# Nanobody substitutions against an archaeal arsenate reductase

Target, arsenate reductase (glutaredoxin) from Archaea: MPRLYHNPSCSKSQQTITFLTEKNASFTEVRYLETPPSVSELLSLISRLKTPLPTLIRTGEDDFHRSGVSVNELHDPQVVANLINEFPILLQRPIYDDGEVAVIGRPPEDIFSYYSSSNE

Starting nanobody (both chains are numbered sequentially): DVQLQASGGGSVQAGGSLRLSCVASQNIDNFFSMGWYRQVPGSQRERVALIRKENTNYAGSVEGRFTISRDNAKNSIYLQMNNLKPEDSAVYYCRANLNGSYWGQGTQVTVSS

Modelled complex:
């Protein structure tokens, strides 16, 4: 079952849900601020990510600056997974993960294009 | 596989000080981070302080009054709590982050007016 990692108050999350609903797609919502992903779940997500690993981290957040993690450490999957588990606010969103590929919806059209090409 | 032993809780008057200790069963350099959390009955466990290498992070309510530190030779972290207030009363938990959370058994801190 595909998973959508999102914050429901985010406009890009709402656009992505609207798109998937119009396509009659089946997916599980993961509201990661309410139910933070485990380190092992995050490592699995990272293994399917096709963009550079640092793009998974919202480096503009205060919690990143206070974490003691430097930007050059963000290429280490273990560091990134632990960082998001400790500070879930740092997870970039939305993320569509169908178990083969994880796509960050920034812009949301990246998810739309992936979904359409994978389900045609 | 990760055992954490917290100690140093007790009862003090408002304005007093306490020092919490947490000893890990392994080299604390192996952990991503360590920290202190606290919980009052009926509430979620809240983060009080984190330490990663030399970087520290504090909850706003304790900043300037509490200091987290580590001693790698003793596999330990500490929480120095100064100018304690009744609202600091809670069970305090030590946490280690290795591949997820490992928790010590809480230590009670009670601050009376």
């Amino acid at each position: 079952m595909p998973r959508l990692y999102h914050n429901p108050s985010c406009s890009k999350s709402q656009q992505t849900i609207t798109f998937l609903t119009e396509k009659n797609a089946s997916f599980t919502e993961v509201r990661y601020l309410e139910t933070p992903p485990s380190v092992s779940e995050l490592l699995s997500l990272i293994s399917r990510l096709k963009t550079p690993l640092p793009t998974l981290i919202r480096t503009g957040e205060d919690d990143f600056h206070r974490s003691g993690v430097s930007v050059n450490e963000l290429h280490d999957p273990q560091v990134v997974a632990n960082l998001i588990n400790e500070f879930p606010i740092l997870l970039q969103r939305p993320i569509y993960d169908d178990g083969e590929v994880a796509v960050i919806g920034r812009p949301p059209e990246d998810i739309f294009s992936y979904y359409s090409s994978s389900n045609e | 596989d990760v055992q954490l032993q917290a100690s140093g809780g007790g009862s003090v008057q408002a304005g007093g000080s306490l020092r919490l200790s947490c000893v890990a069963s392994q080299n604390i350099d192996n952990f991503f981070s360590m920290g202190w959390y606290r919980q009052v009955p009926g509430s979620q466990r809240e983060r009080v302080a984190l330490i990663r290498k030399e970087n520290t992070n504090y909850a706003g309510s304790v900043e300037g009054r509490f200091t987290i530190s580590r001693d790698n030779a003793k596999n330990s972290i500490y929480l120095q709590m100064n100018n304690l207030k009744p609202e600091d009363s809670a069970v305090y938990y030590c946490r280690a982050n290795l591949n997820g959370s490992y928790w010590g058994q809480g230590t009670q801190v009670t601050v009376s007016s």

All structures and binding effects here are model predictions, and experiments might show otherwise.

## CDR1 and CDR2 near target Glu86 and Glu73

Round 1 put glutamate in place of Ser33 and tryptophan in place of Arg52. Ser33 had hydrogen-bonded to target Glu86, while Arg52 had bound the Gly68 backbone, Val69 and Glu73. The predicted effect was strongly negative, with no reliable pose. An added acid and a lost positive charge probably both suited this acidic surface poorly.

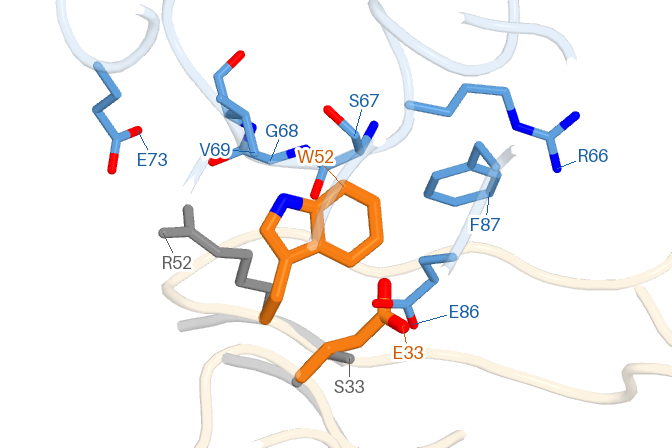
Glu33 and Trp52 are overlaid on the parent pose near target Glu73 and Glu86, with old side chains gray, new ones orange and target residues blue. In every panel, a dashed line is a polar contact in that particular model; a bond that most other predictions lack is treated as absent in the text.

Round 2 tried isoleucine in place of Phe32, which lay against target Val69, Val79, Asn82, Leu83 and Glu86, and alanine in place of Ser33. The variant was a far poorer predicted binder and could not be placed with confidence. Alanine cannot make serine's side-chain hydrogen bond, though isoleucine may also have contributed.

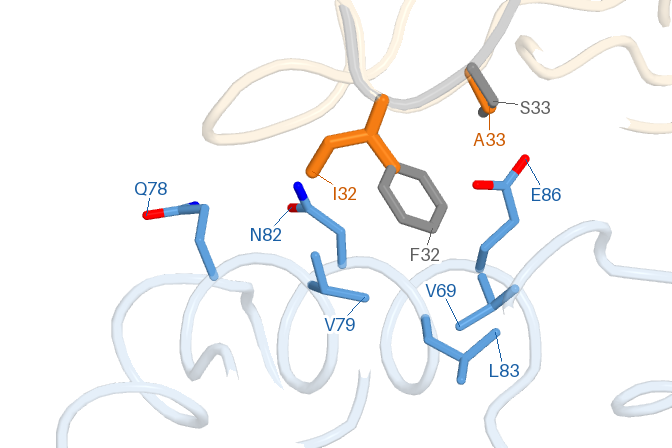
Ile32 and Ala33 are overlaid on the parent pose near target Val79, Leu83 and Glu86.

## CDR2 along target Arg66 and Phe87

Round 3 introduced arginine in place of Lys53, a salt-bridge partner of target Glu73, and tyrosine in place of Asn57, which only grazed Asp63, Arg66 and Phe87. The pair outperformed in silico and entered the parent sequence. Arg53 kept the bridge, and Tyr57 settled against Arg66 and Phe87. A ring suits both neighbors and plausibly supplied the gain, although it was not tested alone.

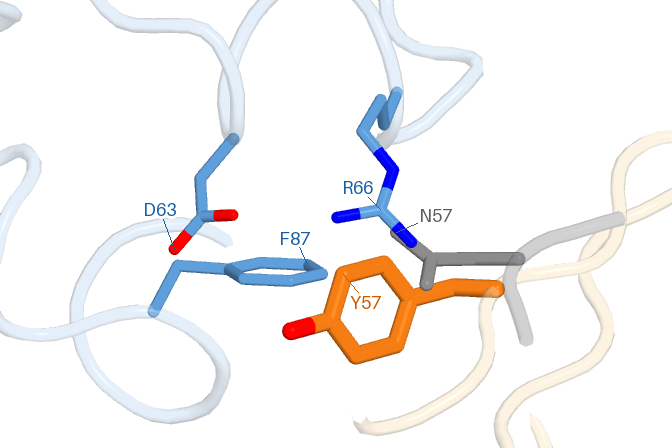
Tyrosine in place of Asn57 is shown with target Asp63, Arg66 and Phe87.

In round 4, histidine went in place of Arg53, the link to target Glu73, and tryptophan in place of Tyr58, whose backbone bonded to Arg66. Predicted binding was essentially unchanged, and the parent sequence stayed. Trp58 preserved the backbone bond, while His53 made no lasting contact, suggesting that the salt bridge was dispensable here.

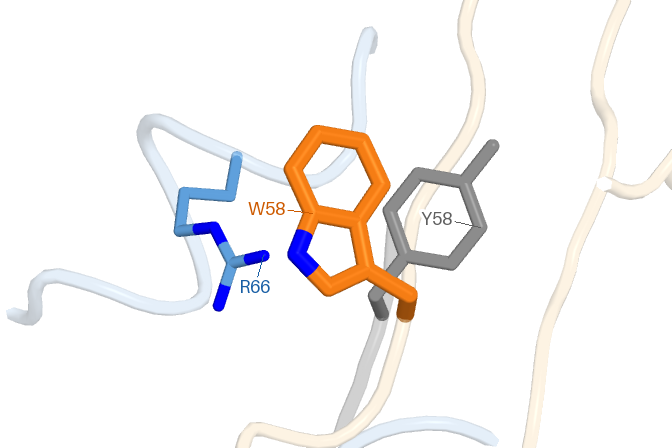
Tryptophan in place of Tyr58 is shown with target Arg66.

Round 5 again used histidine in place of Arg53, now with phenylalanine in place of Tyr57, which rested on target Arg66 and Phe87. This combination was expected to hurt. Phe57 kept both contacts, but His53 was again disengaged and binder Asn55 lost its bonds to the target's Arg66 and Ser67 backbone. Since His53 had been tolerated before, the missing tyrosine hydroxyl was the likelier cause.

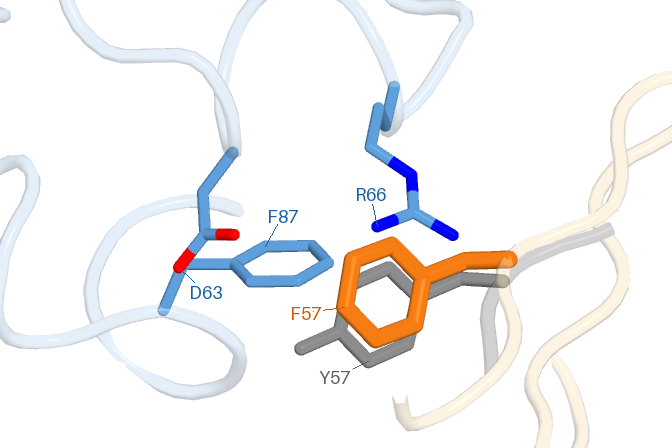
Phenylalanine in place of Tyr57 is shown with target Asp63, Arg66 and Phe87.

Round 6 placed arginine at Asn55, which had those two backbone bonds and touched target Gly68, and asparagine in place of Tyr57, the partner of Arg66 and Phe87. It underperformed in silico. Arg55 bonded to the His65 backbone instead, while Asn57 bonded to Asp63 and touched Phe87. These polar links apparently did not repay the lost hold on Arg66.

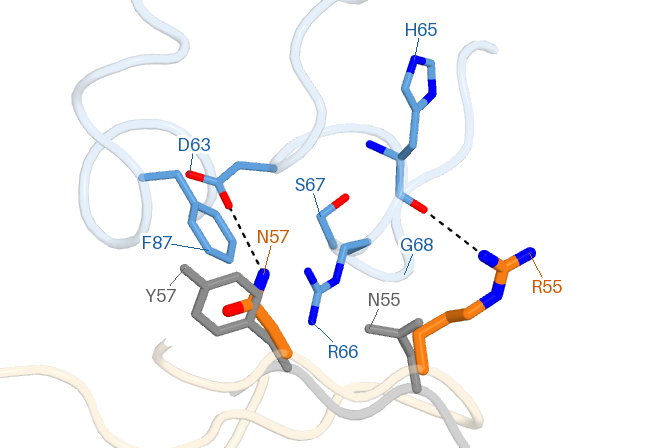
Arg55 and Asn57 are shown with target Asp63, His65, Arg66 and Phe87.

## Around target Val69, Leu83 and Glu86

Round 7 combined serine in place of Asp29, phenylalanine in place of Arg52 and leucine in place of Asn97. Asp29 had no stable contact, Arg52 held target Gly68, Val69 and Glu73, and Asn97 touched Asn82 and hydrogen-bonded to Glu86. The result was a better predicted binder and became the parent sequence. Phe52 nestled among Ser67, Val69, Leu83 and Phe87, Leu97 lay on Asn82 and Glu86, and Ser29 remained free. Binder Arg47 also gained a salt bridge to Glu86. Covering the hydrophobic patch probably outweighed the lost polar bonds, though no substitution was isolated.

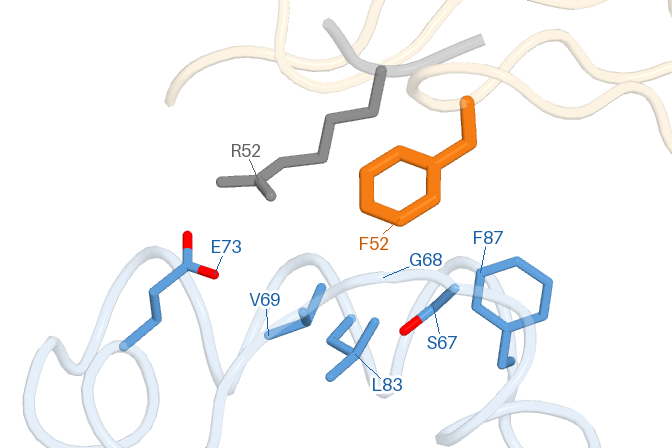
Phenylalanine in place of Arg52 is shown with target Ser67, Val69, Leu83 and Phe87.

Round 8 tested leucine in place of Phe32, which covered target Val79, Asn82 and Leu83, and lysine in place of Ser33, the hydrogen-bond partner of Glu86. The pair was expected to hurt badly, and no dependable pose emerged. Despite its complementary charge, lysine may have been too long. Every substitution of Ser33 had coincided with an uncertain pose, though always alongside another change.

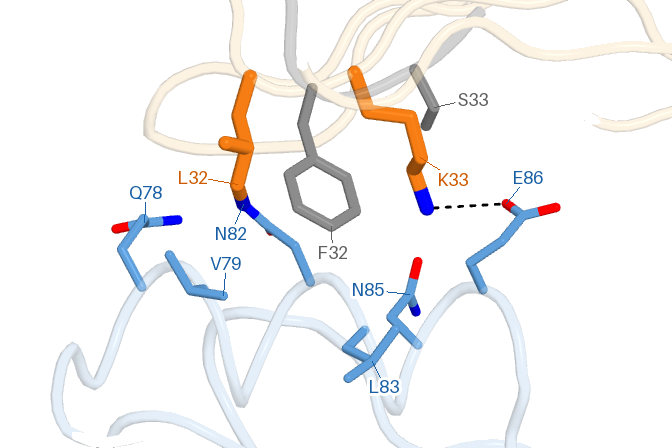
Leu32 and Lys33 are shown with target Val79, Asn82, Leu83 and Glu86.

In round 9, glutamine stood in place of Tyr57, which touched target Phe87, and serine in place of Leu98, whose backbone bonded to Asn82. The predicted effect was negative. Ser98 retained the bond, but Gln57 hardly reached the target, and binder Phe32 and Phe52 lost Val79 and Leu83, respectively. The tyrosine may have helped seat the neighboring rings.

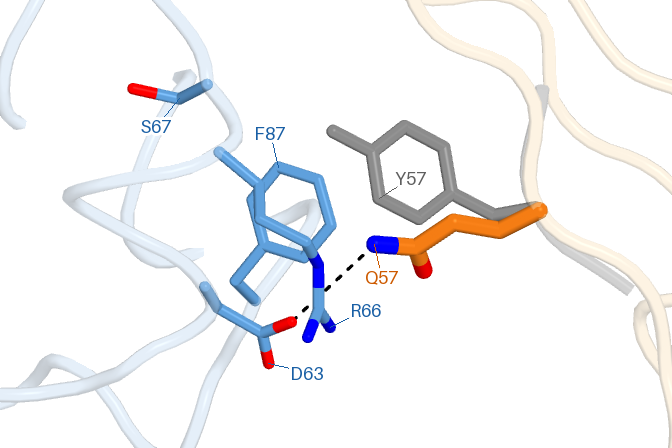
Glutamine in place of Tyr57 is shown with target Arg66 and Phe87.

Round 10 brought serine in place of Phe32, over target Val79, Asn82 and Leu83, and histidine in place of Leu50, against Glu86 and Phe87. The variant performed about equally in silico and was not kept. Ser32 hydrogen-bonded to Asn82, while His50 retained leucine's contacts and added a bond to Glu86. These bonds perhaps offset the lost packing, so a ring at 32 was not indispensable.

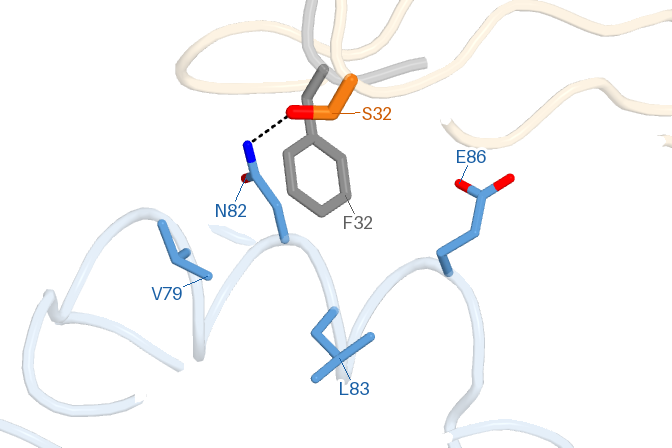
Serine in place of Phe32 is shown with target Val79, Asn82 and Leu83.

Round 11 used threonine in place of Phe52, histidine in place of Asn55 and tryptophan in place of Tyr57. The old residues had engaged the target's hydrophobic patch, Arg66 backbone and Phe87, respectively. The variant underperformed heavily in silico. Thr52 merely brushed Ser67, His55 leaned on Arg66 and Gly68 without the hydrogen bond, and Trp57 touched only Arg66. Withdrawing both rings from Phe87 was a likely cause.

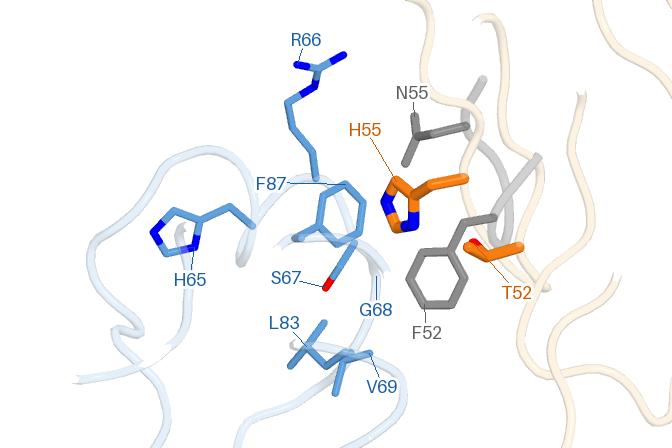
Thr52 and His55 are shown with target Arg66, Ser67, Val69, Leu83 and Phe87.

Round 12 had valine in place of Leu50, asparagine in place of Arg53 and threonine in place of Tyr57. Leu50 had touched target Glu86 and Phe87, Arg53 had reached Gly68, Val69 and Glu73, and Tyr57 had touched Phe87. This was a much poorer predicted binder, without a trustworthy pose. Shortening three contacting side chains together probably left too little to anchor CDR2.

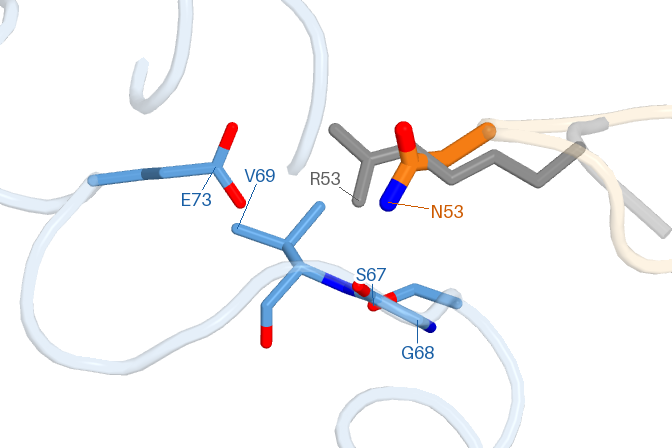
Asparagine in place of Arg53 is shown with target Gly68, Val69 and Glu73.

Round 13 tried methionine in place of Phe32, asparagine in place of Leu50 and phenylalanine in place of Arg53. Between them, the originals spanned target Gly68, Val69, Glu73, Val79, Asn82, Leu83, Glu86 and Phe87. The predicted effect was sharply negative. No convincing pose remained to explain it, though phenylalanine could not have kept the Glu73 bridge.

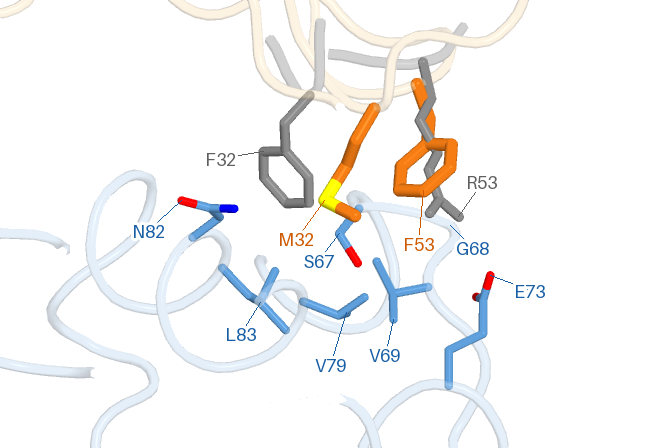
Met32 and Phe53 are shown with target Val69, Glu73, Val79 and Leu83.

## Target Phe87 and the CDR3 side

Round 14 paired glutamine in place of Tyr57, against target Phe87, with serine in place of Asn99, which skimmed Val39 and Gln78. The changes were expected to hurt. Ser99 stayed peripheral and Gln57 did touch Phe87, but binder Phe52 again lost Leu83. The repeat of round 9's result pointed toward the missing tyrosine.

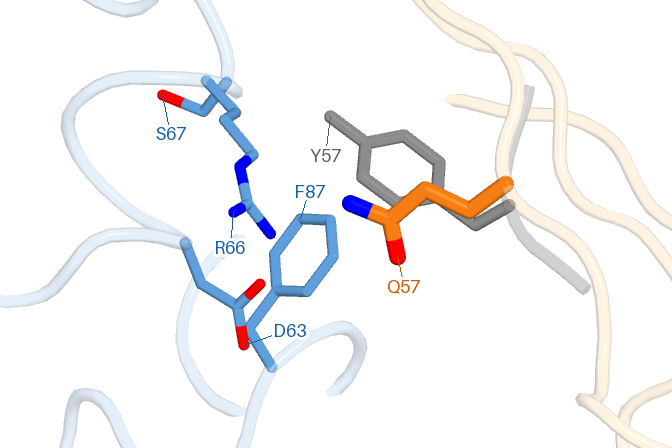
Glutamine in place of Tyr57 is shown with target Asp63, Arg66 and Phe87.

Round 15 set tryptophan in place of Tyr57, beside target Phe87, and phenylalanine in place of Leu97, on Asn82 and Glu86. The variant fared far worse in silico, and its pose was uncertain. Either larger side chain may have crowded the interface.

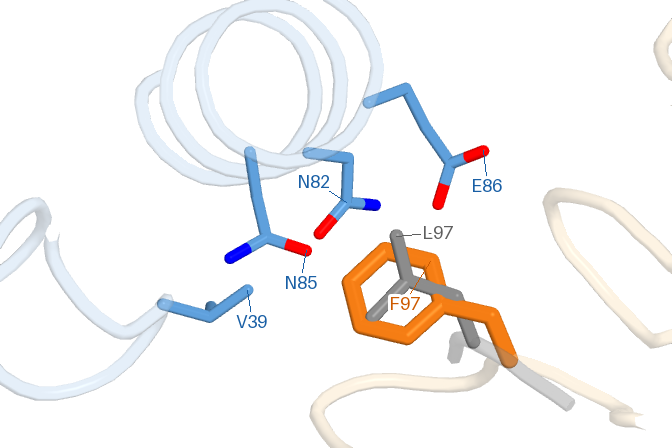
Phenylalanine in place of Leu97 is shown with target Asn82, Asn85 and Glu86.

Round 16 introduced serine in place of Gly100, which only grazed target Val39, and glutamate in place of Ser101, which had no persistent contact. The substitutions were expected to help and joined the parent sequence. Ser100 remained marginal, but Glu101 lay against Ser38 and Val39 and hydrogen-bonded to the Val39 backbone and Asn85. Its length probably let it reach donors that serine could not.

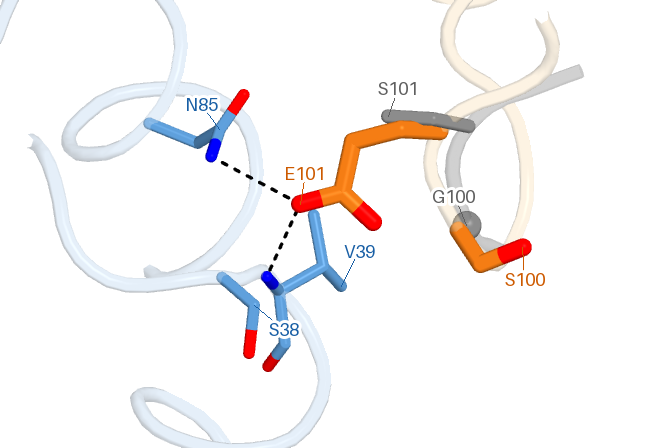
Ser100 and Glu101 are shown with target Ser38, Val39 and Asn85.

Round 17 put arginine in place of Leu98, backbone-bonded to target Asn82, and serine in place of Glu101, which held Ser38, Val39 and Asn85. The variant was a poorer predicted binder. Arg98 kept the backbone bond, whereas Ser101 lost all of glutamate's contacts. That supported a role for Glu101, although arginine may have shared the cost.

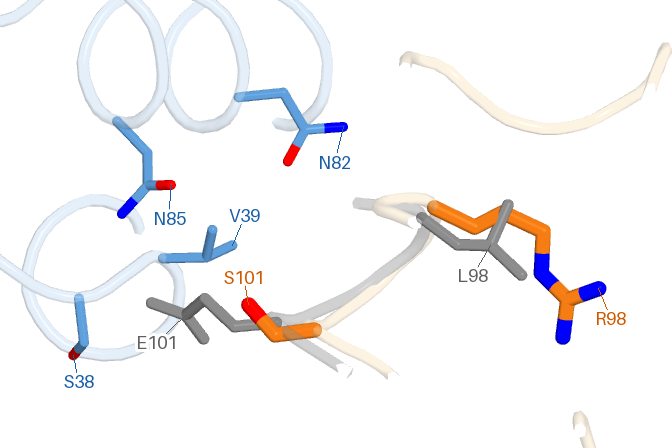
Arg98 and Ser101 are shown with target Ser38, Val39, Asn82 and Asn85.

## The resulting interface

The best design came from round 16 and carried Ser29, Phe52, Arg53, Tyr57, Leu97, Ser100 and Glu101. It was a far better predicted binder than the starting nanobody, with a confidently modelled interface.

Final sequence: DVQLQASGGGSVQAGGSLRLSCVASQNISNFFSMGWYRQVPGSQRERVALIFRENTYYAGSVEGRFTISRDNAKNSIYLQMNNLKPEDSAVYYCRALLNSEYWGQGTQVTVSS

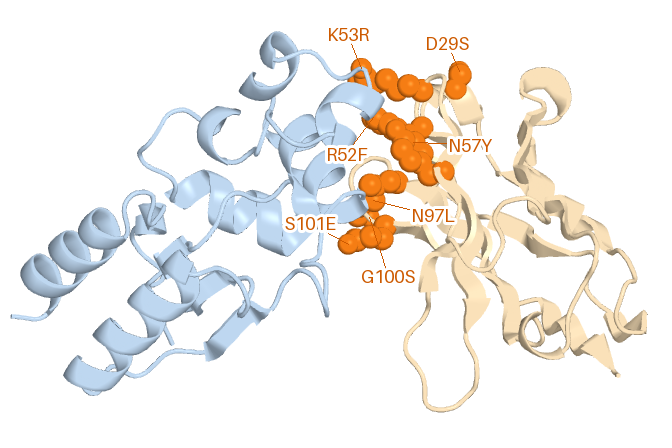
The final complex is shown with the target pale blue, the binder pale orange and the side chains that differ from the start as orange spheres.

The predictions favor covering target Val69, Leu83 and Phe87 with phenylalanine at binder position 52, flanked by Leu50 and by Tyr57 against Arg66 and Phe87. They favor polar partners around that patch: a small Ser33 and the basic Arg47 and Arg95 for target Glu86, Asn55 for the Arg66 backbone, and Glu101 for the Val39 backbone and Asn85. Binder Phe32 and Leu97 add packing around target Asn82, and Arg53 pairs with Glu73, although positions 32 and 53 each tolerated a change in one combination.

The predictions weigh against replacing Ser33 or Tyr57, even with another ring at 57, and against shrinking several CDR2 contacts at once. Because substitutions were always tested in groups, these preferences for individual positions remain inferences.